# A minibinder against a bacterial transmembrane protein

The starting design is a helical minibinder of 69 residues, set against a bacterial transmembrane protein, possibly a single domain of it.

Target sequence: MARVKFIEYEEAKGKVKEAFDYHIKKSGSVTNMKKALLNDYVTYDTMMGWYTSYDRLVEVVGERAAMILAHSVSTTNGCILCSLFFIRDLKAIGDDPKNLKLTEKEELLSELGKQMVKDPNGITDEFMAKLKKYFNDQEIVVIVGFVSWMIAYNIFNSTLEIDLDESLIPIKGEFEKETWRAKNN

Starting design: MSDIYDRLSPRDRERLENFLDFMAKHGGEEGALAFLREQADSEHADDFFLLAIFDLEEVIAYVRAWFSR

This is the structural model for those sequences.
């Protein structure tokens, strides 16, 4: 059970009601994380920067690579909730997270996400040179900026022990730290 | 009864399923129809993914059929 209450639709008023309606219109629903955030509208509004960053990431690397990066960060942080959302998203576009064949670009993005979670100060010039083969400075800023947002979401959800959304419960058992290494390592 | 579900992308099918499941818990069929009509009357009807793609009456028919199951 989450460490804060969830604001429910029937009690939402003013800006909180507008936020609910916005997400219903865009996604069909309001996630448990957002119900927790809407205890404080200013914090909710600030945290929506994640979506602006994610949309820009998709423009830069494509939808599949964005999902792979977000999943890599989330699994490395041990955030089950965030990881399951991206497992579900990958399944919705016809991919199998357990047996994904990553492109070289996707391998580099996945590895960057892991290193940023574990030790951003340990990222080498040699690794960055590999990234710069595929991405210019603007694109690298977008990628790194999004990973920072993904980590913030992971930490928020883990700290408050946000319950799995009902739609994720059927796939709860698919969470795995090494989802991307089905054949190697 | 042309099934709007079959004409949606996989992403938008998920959104539709989310919407129906959400409304089943938050006002049921009547709540879903009221929400649809409210959004259709707004200046921002196209912000709602279903109304950006389909006519209101087509969506209403689908929602009614779904809740009748």
């Amino acid at each position: 059970m989450a460490r804060v209450k969830f604001i429910e639709y029937e009690e939402a008023k003013g800006k909180v009601k507008e936020a609910f309606d916005y997400h219903i219109k865009k996604s069909g629903s309001v996630t448990n994380m957002k119900k927790a955030l809407l205890n404080d509208y200013v914090t909710y509004d600030t945290m929506m920067g994640w979506y602006t960053s994610y949309d820009r990431l998709v423009e830069v690397v494509g939808e599949r690579a964005a999902m792979i990066l977000a999943h890599s960060v989330s699994t490395t942080n041990g955030c089950i909730l965030c990881s399951l959302f991206f497992i579900r998203d990958l399944k919705a576009i016809g991919d199998d997270p357990k047996n994904l064949k990553l492109t070289e670009k996707e391998e580099l993005l996945s590895e960057l996400g892991k290193q940023m979670v574990k030790d951003p100060n340990g990222i080498t010039d040699e690794f960055m040179a590999k990234l710069k083969k595929y991405f210019n400075d603007q694109e690298i800023v977008v990628i790194v900026g999004f990973v920072s947002w993904m980590i913030a979401y992971n930490i928020f959800n883990s700290t408050l022990e946000i319950d799995l959304d009902e739609s994720l419960i059927p796939i709860k058992g698919e969470f795995e730290k090494e989802t991307w290494r089905a054949k190697n390592n | 009864m042309s099934d709007i579900y079959d004409r949606l992308s996989p992403r938008d099918r998920e959104r539709l399923e989310n919407f129906l499941d959400f409304m089943a818990k938050h006002g049921g069929e009547e709540g879903a129809l009221a929400f649809l009509r409210e959004q259709a009357d707004s200046e921002h009807a196209d912000d709602f993914f279903l109304l950006a793609i389909f006519d209101l009456e087509e969506v209403i028919a689908y929602v009614r059929a779904w809740f009748s199951r």

The binder's first helix lies along target residues 24 to 29, where a helix runs into a loop. Binder Phe19 and Phe22 rest on target Ile24, while Phe35, Gln39 and Phe48 gather around target Lys25. Binder His26 reaches target Tyr9 and Glu10, and the binder's own Lys25 forms a salt bridge with target Glu166.

All structures here are computed, and each effect on binding reflects a prediction model's judgement of the interface, with nothing measured. Every mutant is built on the best design so far, the incumbent, and compared with it.

## 1. Binder positions 15 and 47

The mutant has methionine in place of Arg15 and asparagine in place of Asp47. Arg15 hydrogen-bonds to the backbone of target Lys26 and rests on Ser27, while Asp47 grazes target Lys25. It underperforms in silico. The model cannot place it confidently, so no contacts explain the result.

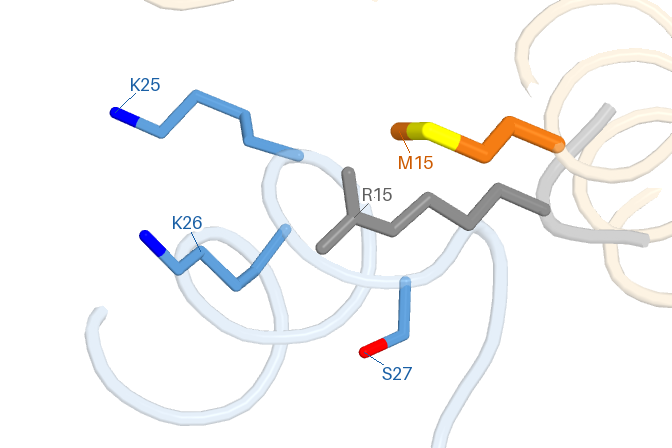
Methionine in place of Arg15 near target Lys25, Lys26 and Ser27, with the old side chain gray, the new one orange and target residues blue. Throughout, dashed lines are the polar contacts of just the one model drawn; the text follows the consensus of the predictions, so the two can differ.

## 2. Binder position 15

Alanine in place of Arg15 removes the side chain that reaches target Lys26 and Ser27. Predicted affinity increases, and this mutant becomes the incumbent. Ala15 still touches Ser27, so the hydrogen bond appears dispensable. A small, helix-favoring residue may fit better than a flexible cation beside the target's lysines.

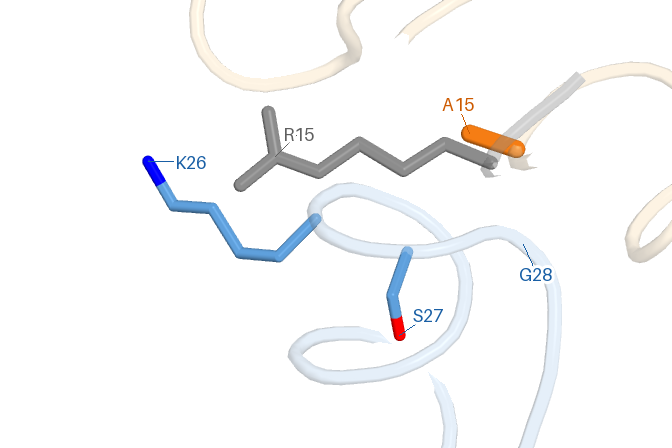
Alanine in place of Arg15, with target Lys26, Ser27 and Gly28.

## 3. Binder positions 11 and 22

Leucine goes in place of Arg11, which pairs with target Glu63, and tryptophan in place of Phe22, which lies against target Tyr9, Ile24 and Ser29. Together they are predicted to weaken binding. Leu11 meets target Asp89, and Trp22 adds target Phe20, Val30 and Lys35, but binder His26 loses its packing against Tyr9 and Glu10. Either the missing salt bridge or crowding by the larger ring could be responsible.

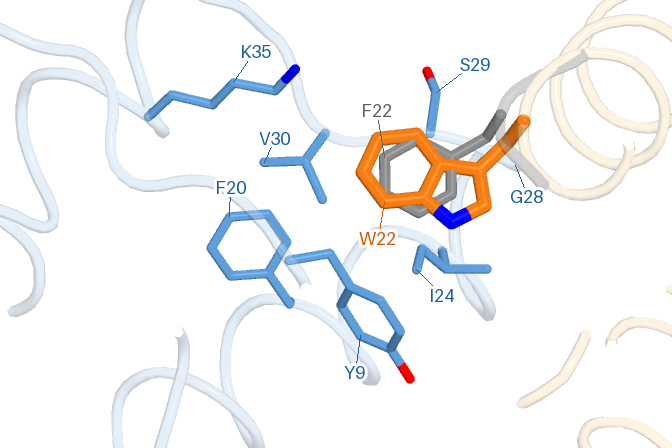
Tryptophan in place of Phe22, among target Tyr9, Phe20, Ile24, Ser29, Val30 and Lys35.

## 4. Binder position 22

Tyrosine in place of Phe22 adds a hydroxyl to the ring touching target Tyr9, Ile24 and Ser29. By the model, this mutant is less likely to bind. The ring keeps those partners, but binder Phe35 and Gln39 lose hold of target Lys25. Accommodating the hydroxyl may shift the binder, which suggests little spare room here.

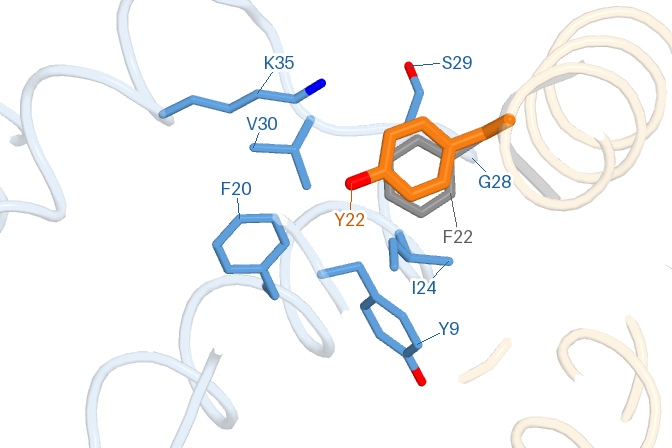
Tyrosine in place of Phe22, with target Tyr9, Ile24 and Ser29.

## 5. Binder positions 15 and 19

This mutant carries glutamine in place of Ala15, next to target Ser27, and leucine in place of Phe19, which covers target Ile24 and Gly28. Predicted affinity decreases sharply. Gln15 still touches Ser27, but Leu19 retains only a backbone hydrogen bond to Gly28, and binder Asn18 loses its bond to the Ser27 backbone. Losing the ring's broad face is a plausible cause, though the glutamine may contribute.

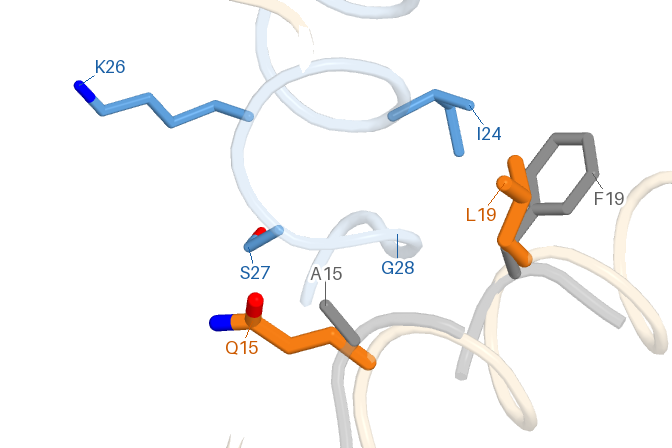
Leucine in place of Phe19 and glutamine in place of Ala15, with target Ile24, Ser27 and Gly28.

## 6. Binder position 26

Tyrosine in place of His26 alters a loop residue that touches target Tyr9 and both touches and hydrogen-bonds to Glu10. The mutant underperforms in silico. Tyr26 bonds to target Glu8 and Lys35 instead, staying against Glu10 but leaving Tyr9. Histidine's shorter reach may suit Glu10 better than these exposed new bonds can repay.

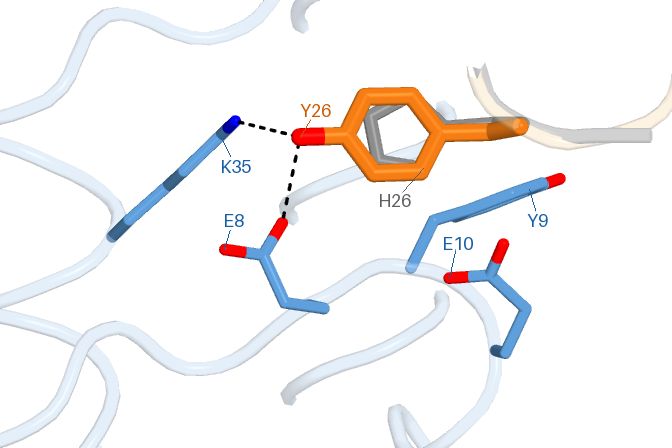
Tyrosine in place of His26, with target Glu8, Tyr9, Glu10 and Lys35.

## 7. Binder positions 23 and 26

Valine in place of Met23, which brushes target Ile24, comes with lysine in place of His26, the partner of target Tyr9 and Glu10. The model predicts weaker binding. Lys26 forms a salt bridge with Glu10 but misses Tyr9, and Val23 makes no lasting contact. A charge pair may not replace the ring's fit, and valine is also a poor helix former.

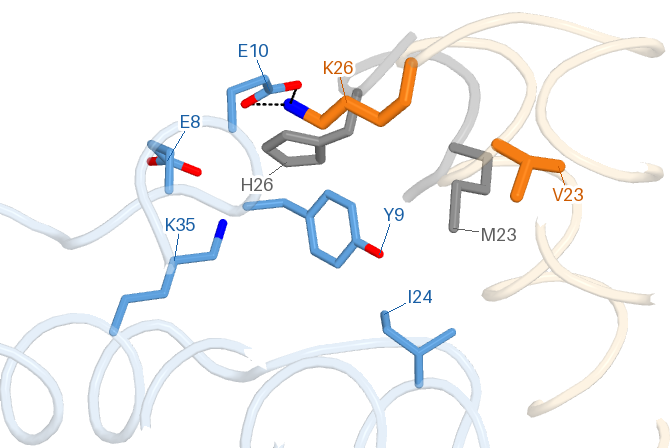
Lysine in place of His26 and valine in place of Met23, with target Tyr9, Glu10 and Ile24.

## 8. Binder position 48

Leucine in place of Phe48 changes a loop residue resting on target Lys25. The mutant is far less likely to bind, by the model, which finds no reliable placement for it. Without contacts the cause is uncertain, but an aromatic ring may cover the lysine's long chain or brace the binder's loop better than leucine does.

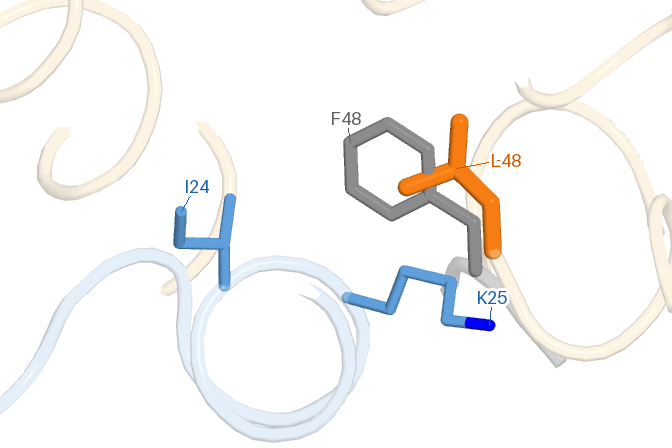
Leucine in place of Phe48, with target Ile24 and Lys25.

## 9. Binder position 38

Glutamine in place of Glu38 neutralizes a residue that forms a salt bridge with target Lys17 but also lies near the like-charged Asp21. Predicted affinity is essentially unchanged, and the incumbent stays. Gln38 only skims Lys17, so the lost attraction and the relieved repulsion may cancel.

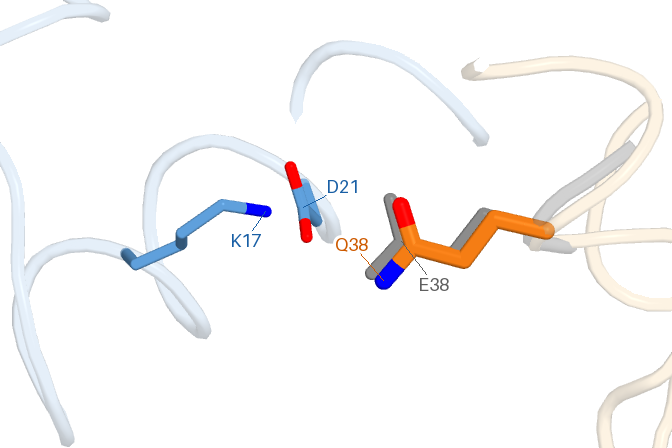
Glutamine in place of Glu38, with target Lys17 and Asp21.

## 10. Binder positions 14 and 49

The substitutions are arginine in place of Glu14, which pairs with target Arg88, and tyrosine in place of Phe49, whose backbone bonds to that of target Lys25. The mutant performs about the same in silico and is not kept. Arg14 finds no stable partner, Tyr49 scarcely reaches Lys25, and binder Phe19 loses target Gly28. Unless the effects offset each other, neither the salt bridge nor these backbone bonds seem essential.

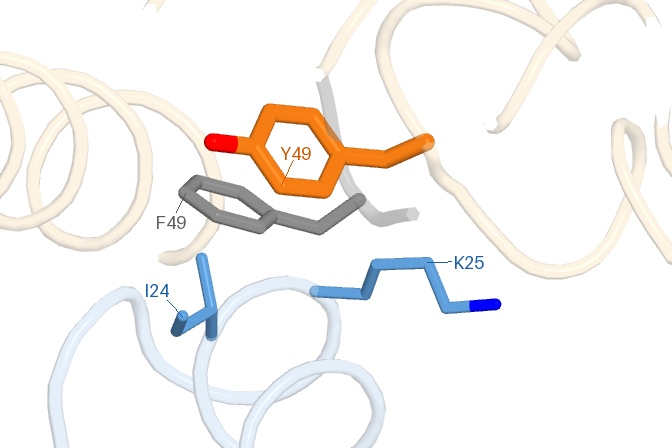
Tyrosine in place of Phe49, with target Ile24 and Lys25.

## 11. Binder position 14

Isoleucine in place of Glu14 puts a hydrocarbon side chain where the salt bridge to target Arg88 was. This is predicted to strengthen binding, giving a new incumbent. Ile14 lies against Arg88 and binder Pro10 gains target Ala92, although binder Phe35 leaves target Asp21 and Gln39 loses its hydrogen bond to target Lys25. Nonpolar packing on the arginine's stem is probably worth more than an exposed charge pair.

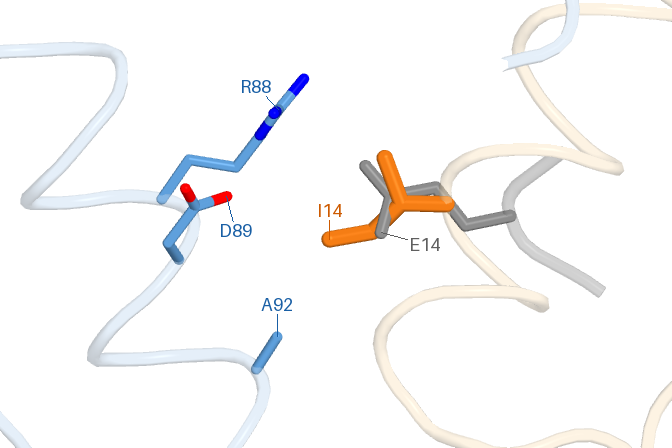
Isoleucine in place of Glu14, with target Arg88, Asp89 and Ala92.

## 12. Binder positions 35 and 48

Leucine goes in place of both Phe35, which touches target Ile24 and Lys25, and Phe48, which also touches that lysine. The mutant underperforms badly in silico. Leu48 still reaches the lysine, but Leu35 makes no consistent contact, and binder Phe19, Phe22 and His26 each lose some packing. Leu48 alone is already costly in mutant 8, so the share due to Leu35 is unknown.

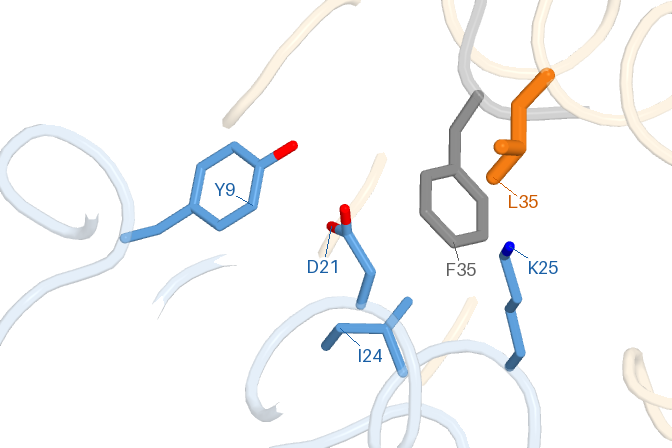
Leucine in place of Phe35, with target Tyr9, Asp21, Ile24 and Lys25.

## 13. Binder positions 11 and 18

Here glutamine stands in place of Arg11, the partner of target Glu63, and histidine in place of Asn18, which bonds to the target Ser27 backbone and touches Gly28. Predicted affinity decreases. Gln11 has no regular partner, and His18 keeps only the Gly28 contact. Two polar links disappear together, and either could account for the drop.

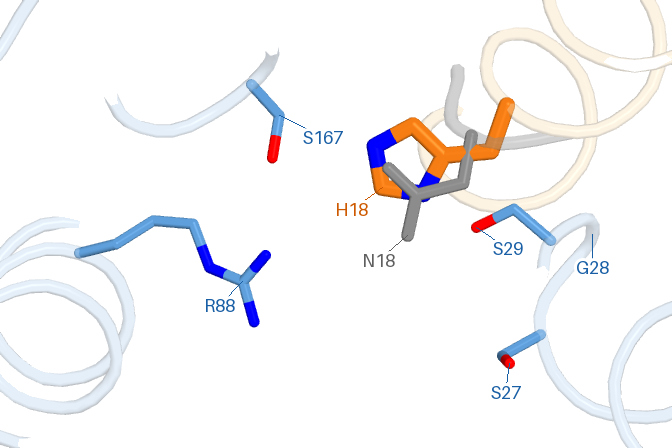
Histidine in place of Asn18, with target Ser27, Gly28 and Ser29.

## 14. Binder position 49

Valine in place of Phe49 shrinks the third-helix residue whose backbone bonds to target Lys25. The substitution is predicted to weaken binding greatly. Val49 loses steady contact, and further off, binder Pro10, Ile14 and Phe19 lose their packing on target Ala92, Arg88 and Gly28, respectively. The tyrosine mutant also lacks the backbone bond yet holds level, so the ring itself may be what keeps the binder in position.

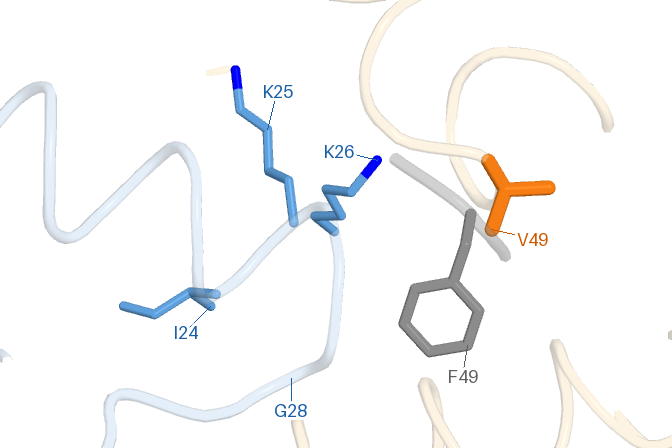
Valine in place of Phe49, with target Ile24, Lys25, Lys26 and Gly28.

## 15. Binder position 18

Threonine in place of Asn18 changes the side chain that bonds to the target Ser27 backbone and touches Gly28. By the model, binding becomes less likely. Thr18 touches Gly28 and Ser29 but makes no such bond, and binder Phe19 loses its backbone bond to Gly28. Asparagine's amide seems to have the right reach for this loop's exposed backbone.

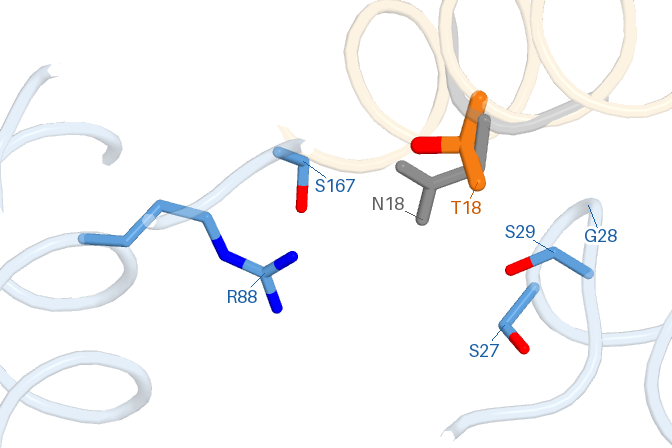
Threonine in place of Asn18, with target Ser27, Gly28 and Ser29.

## 16. Binder positions 19 and 23

The mutant has tyrosine in place of Phe19, on target Ile24 and Gly28, and tryptophan in place of Met23, which only just reaches Ile24. It outperforms the incumbent in silico and replaces it. Tyr19 preserves the old contacts, Trp23 meets target Tyr9 as binder His26 leaves it, and binder Phe35 regains target Asp21. The new aromatic packing is a likely reason, but neither substitution is tested alone.

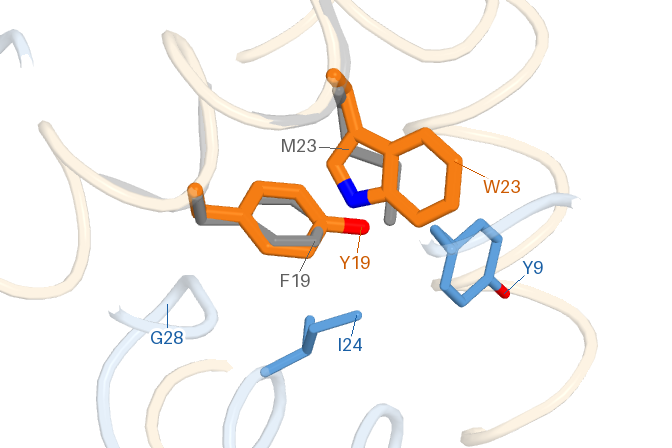
Tyrosine in place of Phe19 and tryptophan in place of Met23, with target Tyr9, Ile24 and Gly28.

## 17. Binder positions 18 and 23

Serine in place of Asn18, at target Ser27 and Gly28, is combined with isoleucine in place of Trp23, at target Tyr9. Predicted affinity falls steeply. Ser18 touches Gly28 without bonding to Ser27, and Ile23 no longer holds onto the target. Both side chains are probably too short, though their effects cannot be separated.

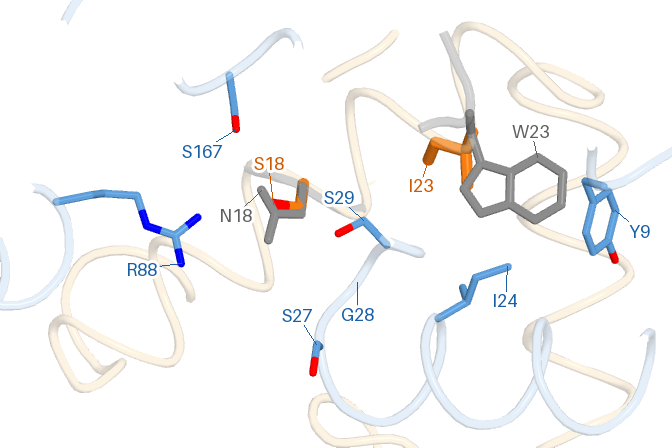
Serine in place of Asn18 and isoleucine in place of Trp23, with target Tyr9, Ser27 and Gly28.

## What this target wants from a binder

Mutant 16 is the best design, carrying Ile14, Ala15, Tyr19 and Trp23. It far outperforms the starting design in silico, and its interface is predicted with confidence.

Final design: MSDIYDRLSPRDRIALENYLDFWAKHGGEEGALAFLREQADSEHADDFFLLAIFDLEEVIAYVRAWFSR

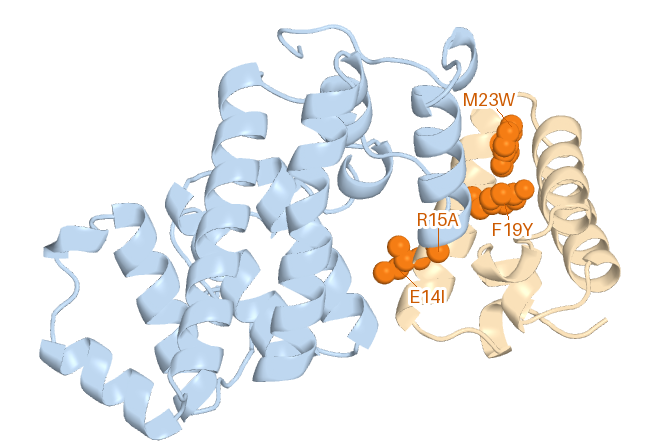
The final complex, with the target pale blue, the binder pale orange and the side chains that differ from the start as orange spheres.

The predictions favor aromatic side chains around target Tyr9, Ile24 and Lys25. Phenylalanine is preferred at binder positions 22 and 48, and a ring at 49. Phe35 and the pair Tyr19 and Trp23 complete this surface, although evidence for them comes only from double mutants. Along the first helix, the model prefers a small residue at 15, facing target Ser27, and a nonpolar one at 14, against target Arg88.

The favored polar contacts are binder Asn18 to the target Ser27 backbone and binder His26 to target Glu10. Binder Arg11 to target Glu63 is worth keeping on weaker evidence, while the charge at binder position 38 seems to matter little.

The predictions argue against trading interface rings for smaller aliphatic side chains, enlarging binder Phe22, or giving up the Asn18 hydrogen bond. Extra contacts and salt bridges do not by themselves improve predicted binding, especially when neighboring residues lose their packing.